# Editing a minibinder against a Luteibacter phage tail protein

The target, a phage tail protein from Luteibacter (possibly one domain of it): MPLLTKDQILSADRKKSKDVKVPEWGGSVRLQELSASDRDLWESEQITVSPDGSGAKFNPKHARARLIVRSLVDENGRRLFSDDEVAAVGSLSASTAQKLFNEARKLNAISNEDIKELEGNSDAGPSDGDSSTSASASA

The starting minibinder: SAKQEMLDRIDATFDHIARLARRAGGSEEAQAQLSKLFSMLLHFRFDVAQLNGEPSEEDERVLDRIQRYLERIRRALN

Computed backbone of the complex, before any changes:
Amino acid sequence: MPLLTKDQILSADRKKSKDVKVPEWGGSVRLQELSASDRDLWESEQITVSPDGSGAKFNPKHARARLIVRSLVDENGRRLFSDDEVAAVGSLSASTAQKLFNEARKLNAISNEDIKELEGNSDAGPSDGDSSTSASASA
Amino acid sequence: SAKQEMLDRIDATFDHIARLARRAGGSEEAQAQLSKLFSMLLHFRFDVAQLNGEPSEEDERVLDRIQRYLERIRRALN
């Protein structure tokens, strides 16, 4: 197959999306899969690295609002909110925010099958180095 | 509780991933593997935090798989 051009890549790329009913608001909203950059950003924001470099701590401050802000789009896939509007989204009802957060994560989530692939890759292949089929380290 | 114990184990595992990422330095293969494990563990943590009850045996197996793969990365960085 021929190599795609830049324009072909950008026009062919499609982020997954899902319309979620929000009857408490009288309508639906569209959630869109994060771009690679926004996924990296959101995930990195959930960790605070220790100042002395000894480790990292899980710190999910504003995690729901940040993901929702980056996921809500209009019919053309353009974001409805900017990163400066996290506080506004954070003021939404906790139950509705939780619903939207969970749906947005589903669009981006790695499945249990992906986890099984980690074991399969270790068993099957050299693609990730010289990993062994041994699970002895699990003990 | 079993749920809190699992959350504590997950949080310790984030710590281990961060330390291995520093040891891996510029290794593109190790960094890519650690990034994937980090993403899996993060989403799993939100799933566990939202449980109405105790974690299942399936939840334990998920964490075990992540930890086993992390140990394989650790060994490869010798």

All structures and binding effects described here were predicted by computation rather than measured.

## Mutant 1: H43D/F46M/R68I

H43D/F46M/R68I was predicted to perform far worse than the baseline, the best design so far, which here was the starting sequence. No reliable bound structure emerged. Binder H43 had hydrogen-bonded to target E43 and R105, F46 had nestled among target W42, F58, P60, A63, F101 and R105, and R68 had no lasting contact. Placing an acid beside E43 or removing the aromatic ring could each have been costly, but their effects could not be separated.

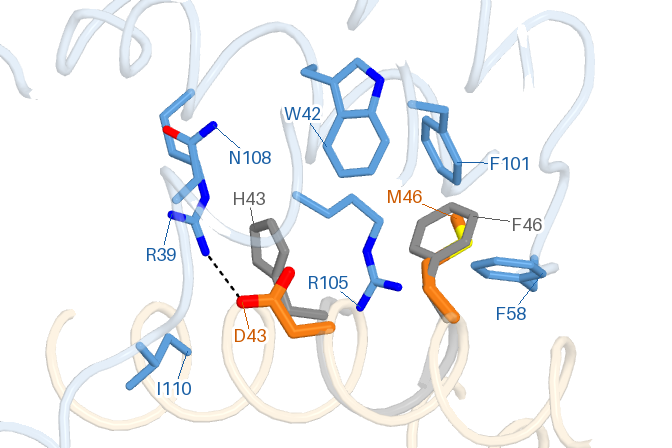
F46M and H43D near target W42, F58, F101 and R105, with old side chains gray, new ones orange and target residues blue. Here and below, any dashes link polar atoms that lie close in one sampled model; some don't hold up in repeat predictions, and the text doesn't count them.

## Mutant 2: R45M

With R45M installed, the binder was expected to be inferior to the baseline. Both side chains on helix 2 lay against target F58, but the binder shifted. It gained salt bridges to target D114 and E119, while binder F14 lost target I47 and F58, and D15 lost its hydrogen bond to target A56. Arginine may have helped hold helix 1 in register.

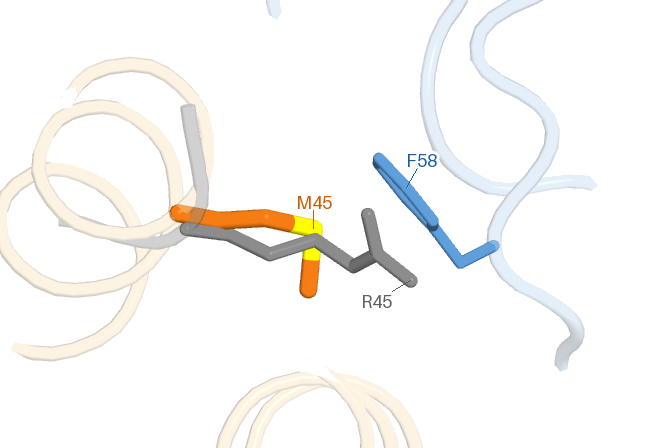
R45M beside target F58.

## Mutant 3: M40L

In the model, M40L left binding about the same. Methionine on helix 2 had touched target I110, D114, I115 and L118, whereas leucine reached only I110 and L118. As the binder moved, its V62 left target I115 and its K36 paired with target E117. This largely nonpolar patch apparently tolerated another aliphatic shape. The baseline stayed in place.

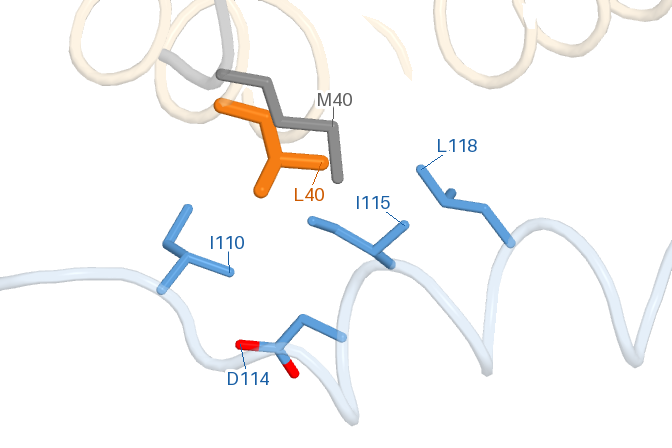
M40L with target I110, D114, I115 and L118.

## Mutant 4: D15V

Predicted affinity after D15V stood below that of the baseline. Aspartate on helix 1 had touched target G55 and hydrogen-bonded to the backbone of A56. Valine touched both residues, but its side chain could not make that bond. The binder shifted, bringing its A18 against target V49 and taking F14 off target F58. A polar group seemed to suit this exposed backbone better.

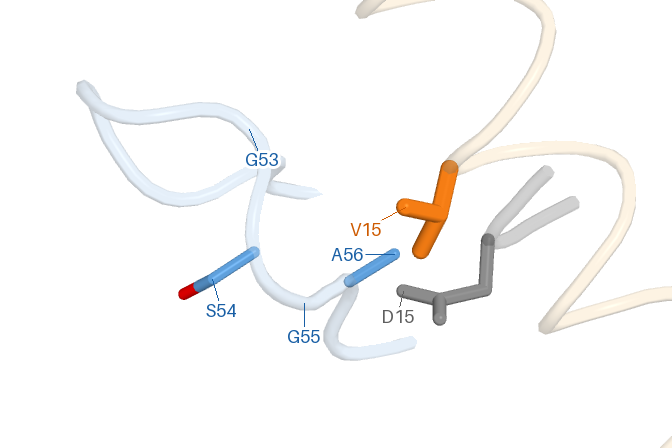
D15V beside target G53, S54, G55 and A56.

## Mutant 5: D15R/Q33A/N52D

In the D15R/Q33A/N52D mutant, the modelled hold on the target was weaker. Binder R15 kept the contact with target G55 but not the bond to A56, and F14 again left target F58, although K36 gained salt bridges to target D114 and E117. Binder A33 only grazed target P126, and loop position 52 stayed unengaged. The resemblance to D15V suggested position 15 as the cause without isolating it.

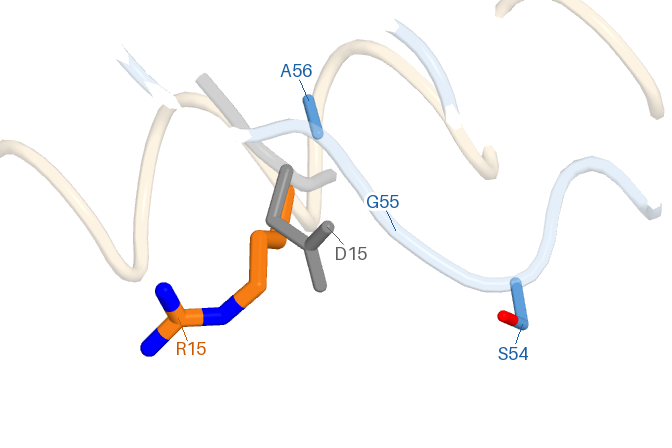
D15R beside target S54, G55 and A56.

## Mutant 6: S35R

S35R registered as a predicted gain in affinity. Serine on helix 2 had made no lasting contact, while arginine reached a target helix and formed salt bridges with D40 and E43. Its length and positive charge probably suited these neighboring acids. With the accompanying shift, binder R22 also hydrogen-bonded to the backbone of target D52. This mutant became the baseline.

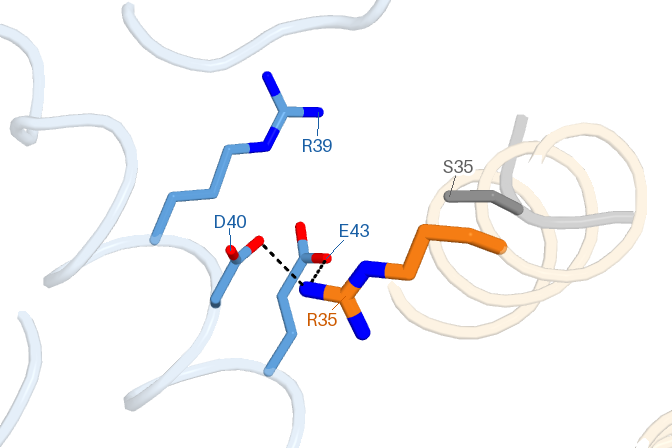
S35R with target R39, D40 and E43.

## Mutant 7: S39K

S39K was predicted to underperform the new baseline. Binder S39 had hydrogen-bonded to target E43, and lysine replaced that bond with salt bridges to target D40 and E43. However, the binder shifted, and its R35 lost both its packing against D40 and its bridge to E43. The lysine and arginine, one helical turn apart, likely competed for the same acids.

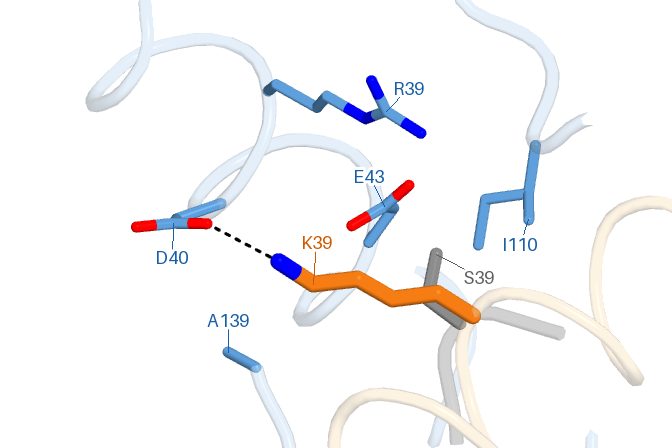
S39K among target R39, D40, E43 and I110.

## Mutant 8: L37A

With L37A installed, the binder was expected to be superior to the baseline. Leucine on helix 2 had only brushed target L118, and alanine made no lasting contact. Elsewhere, binder R22 lost its packing against target G53. These contacts did not explain the gain, although alanine generally favors helix formation. L37A was carried forward with S35R.

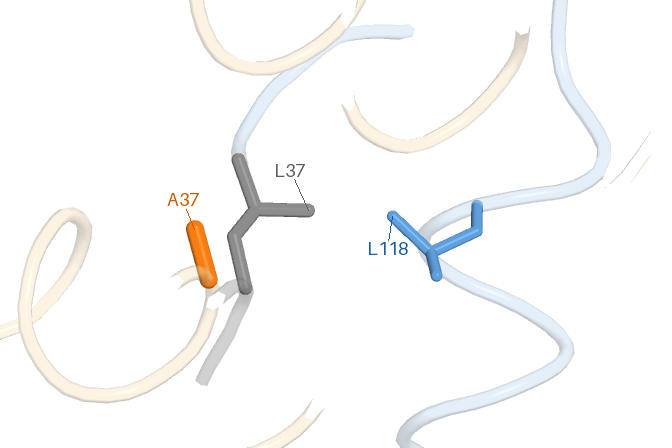
L37A near target L118.

## Mutant 9: E71D

In the model, E71D appeared to make binding neither better nor worse. Neither acid at this helix 3 position engaged the target, so shortening the side chain while preserving its charge presumably mattered little. The edit was not kept.

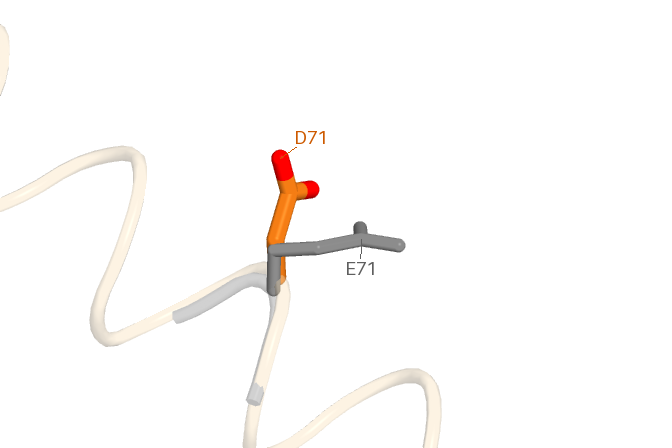
E71D, with no target residue close enough to be drawn.

## Mutant 10: R72E

Computed affinity after R72E stood roughly level with that of the baseline. Arginine on helix 3 had only skimmed the target stretch from S122 to P126, and glutamate made no lasting contact. Tolerance of a charge reversal suggested that those glancing contacts contributed little. The baseline retained R72.

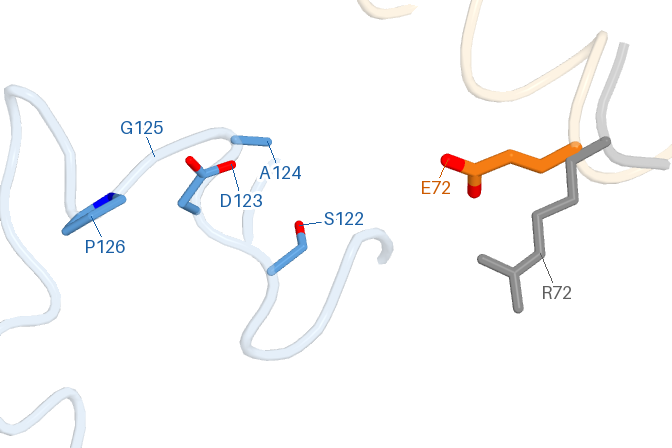
R72E near target S122, D123, A124, G125 and P126.

## Mutant 11: D11N/R45K/I66T

In the D11N/R45K/I66T mutant, the predicted hold on the target was far weaker, and the binder could not be placed with confidence. Binder R45 had rested against target F58, while D11 had grazed target A56 and F58, and I66 had grazed target L118. Lysine preserved the charge but lacked arginine's flat guanidinium group, and threonine might have disturbed the binder's own packing. No single edit could be blamed.

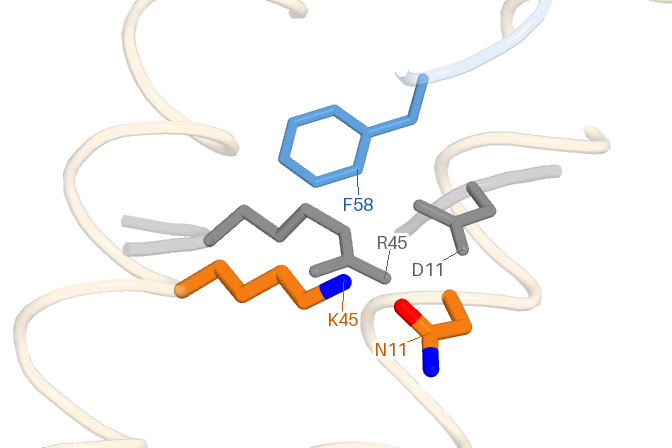
R45K and D11N near target F58.

## Mutant 12: D15S/M40I/L42V

D15S/M40I/L42V registered as a large predicted gain in affinity. Binder S15 kept the hydrogen bond to the target A56 backbone and also touched G55. I40 met target I110, D114 and L118, as methionine had in the baseline. V42 retained target E43 and Q46 but gave up leucine's contact with F58.

The binder settled differently. Its R19 hydrogen-bonded to the target S54 backbone, its F38 reached target S44, and its H43 replaced S39 in bonding to target R39, while its A18 left target G55 and A56. The smaller residues at 15 and 42 may have allowed a better fit, but the credit belonged to the set. All three edits entered the baseline.

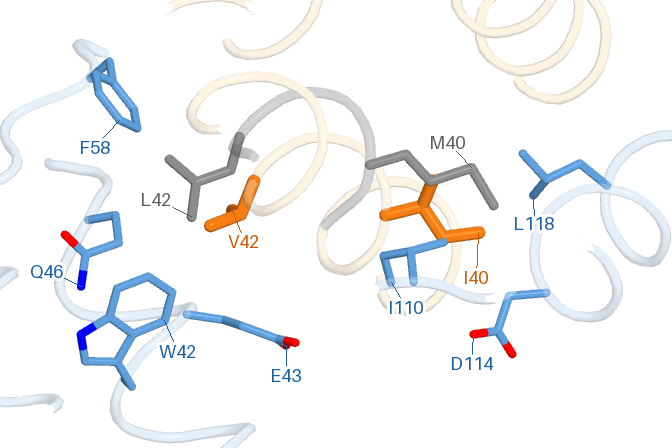
M40I and L42V with target W42, E43, Q46, F58, I110, D114 and L118.

## Mutant 13: V42T

V42T was predicted to fall short of the baseline. Threonine touched target E43 and Q46 just as valine had, so the contacts alone did not explain the loss. The two side chains have similar shapes, and the likely cost was partly burying a hydroxyl in place of a methyl without gaining a hydrogen bond to the target.

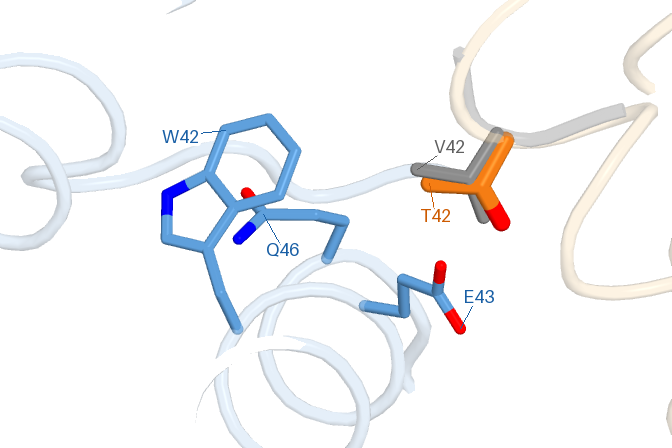
V42T beside target W42, E43 and Q46.

## Mutant 14: V48Y

With V48Y installed, the binder was expected to be far inferior to the baseline. Neither residue at this helix 2 position engaged the target. Elsewhere, binder H43 lost its packing against target R39 and V62 left target I115, while D11, F14 and I40 gained contacts. These exchanges hardly accounted for so large a loss, and the bulky ring may instead have strained the binder's own helical packing.

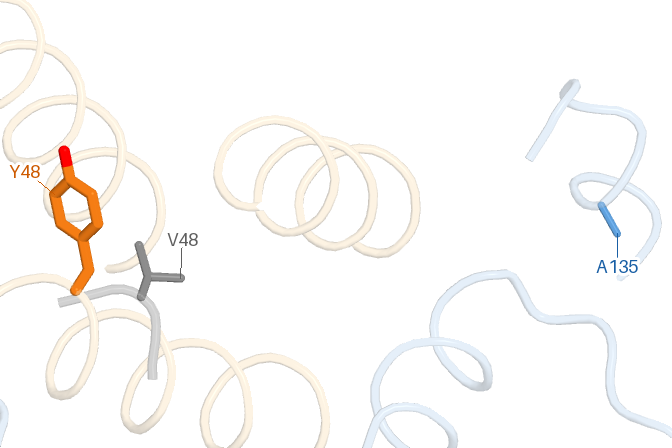
V48Y with target A135.

## Mutant 15: R22A/H43N/Q50D

In the model, R22A/H43N/Q50D left the binder far worse at binding. Binder A22 lost arginine's contacts with target D52 and G53. N43 hydrogen-bonded to target R105 but lacked histidine's bonds to R39 and E43 and its packing against R39, W42, E43 and I110. D50 traded a hydrogen bond to target N102 for a salt bridge to R64, and the binder shifted. Losing the histidine ring was a plausible cause, though the other edits could have contributed.

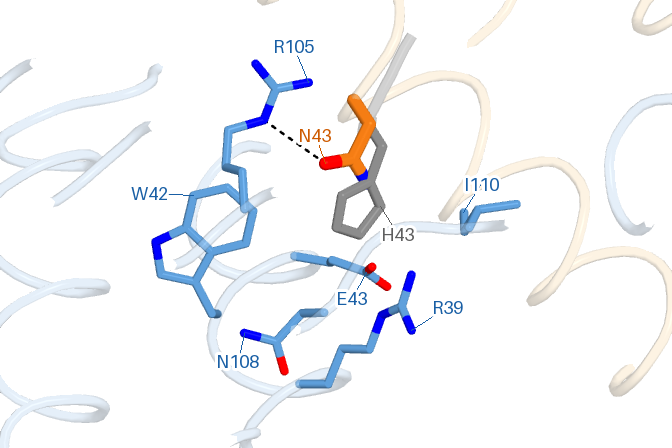
H43N among target R39, W42, E43, R105 and I110.

## Mutant 16: K36R/F44W/R45Y

Predicted affinity after K36R/F44W/R45Y stood below that of the baseline. Binder R36 touched target D114, E117 and L118 but lacked lysine's salt bridge to E117. W44 newly reached target I115, and Y45 stayed against target F58. As the binder shifted, its R9 engaged target I115 and E119, while F14 lost target I47 and S15 lost G55 and A56. This echoed R45M and hinted again that R45 positioned helix 1, although the edit was not isolated here.

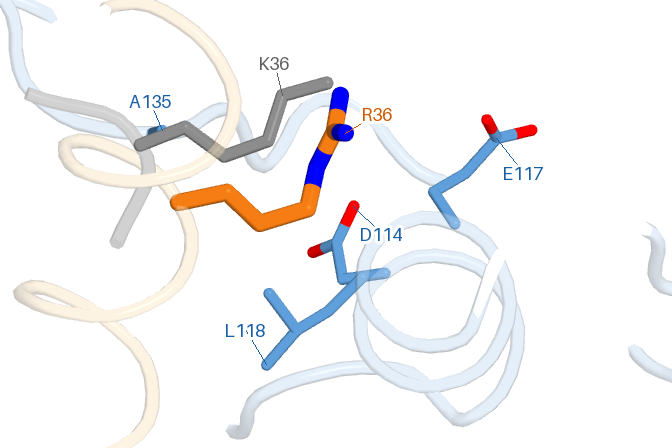
K36R with target D114, E117 and L118.

## Mutant 17: L51I

In the L51I mutant, the modelled hold on the target was essentially unchanged. Leucine in this binder loop had made only marginal contact with target A139, and isoleucine made no lasting contact. Swapping isomers at the fringe of the interface apparently mattered little, and the edit was not kept.

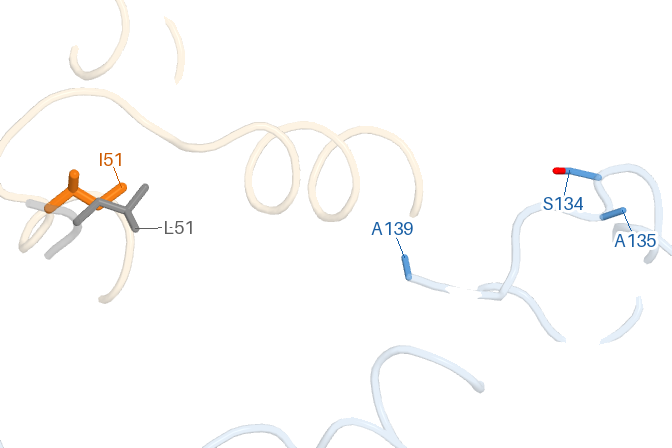
L51I near target S134, A135 and A139.

## The resulting design

The best design carried D15S/S35R/L37A/M40I/L42V. It was predicted to bind far better than the starting minibinder, and its interface was modelled with confidence.

Its sequence: SAKQEMLDRIDATFSHIARLARRAGGSEEAQAQLRKAFSILVHFRFDVAQLNGEPSEEDERVLDRIQRYLERIRRALN

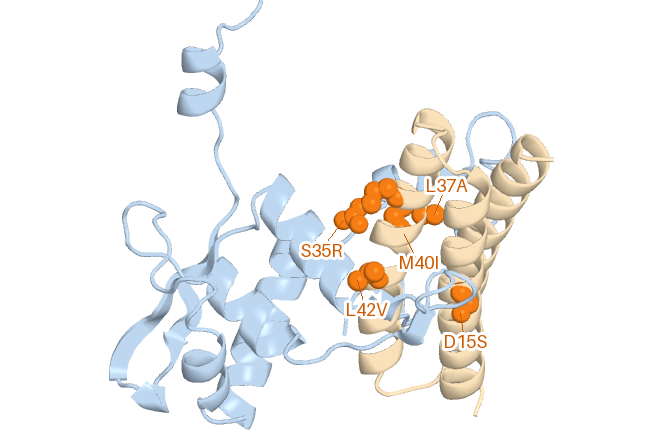
The whole final complex, with the target pale blue, the binder pale orange and the side chains that differ from the start as orange spheres.

## What the predictions favored for this target

Binder helix 2 carried the center of the modelled interface. F46 supplied an aromatic ring to the site around target W42, F58 and F101, and H43 combined ring packing with hydrogen bonds to target R39 and E43. Both were replaced only alongside other edits, so their importance remained an inference. Beside them, binder D47 and Q50 paired with target R105 and N102.

The predictions favored arginine at binder position 35 for target D40 and E43, with a small polar serine at 39. They also favored alanine at 37, an aliphatic residue at 40 for target I110 and L118, nonpolar valine at 42 and arginine at 45. On helix 1, a short hydrogen-bonding side chain at 15 suited the target A56 backbone, while F14 covered target I47 and F58. On helix 3, V62, R65, I66 and Y69 lined target I115, L118 and E119, and the edits tried at binder positions 51, 71 and 72 made little difference.

The predictions argued against crowding R35 with lysine at 39, putting a hydroxyl at 42 or placing a bulky ring at 48. They also disfavored trading helix 1's contacts around target A56 and F58 for salt bridges elsewhere.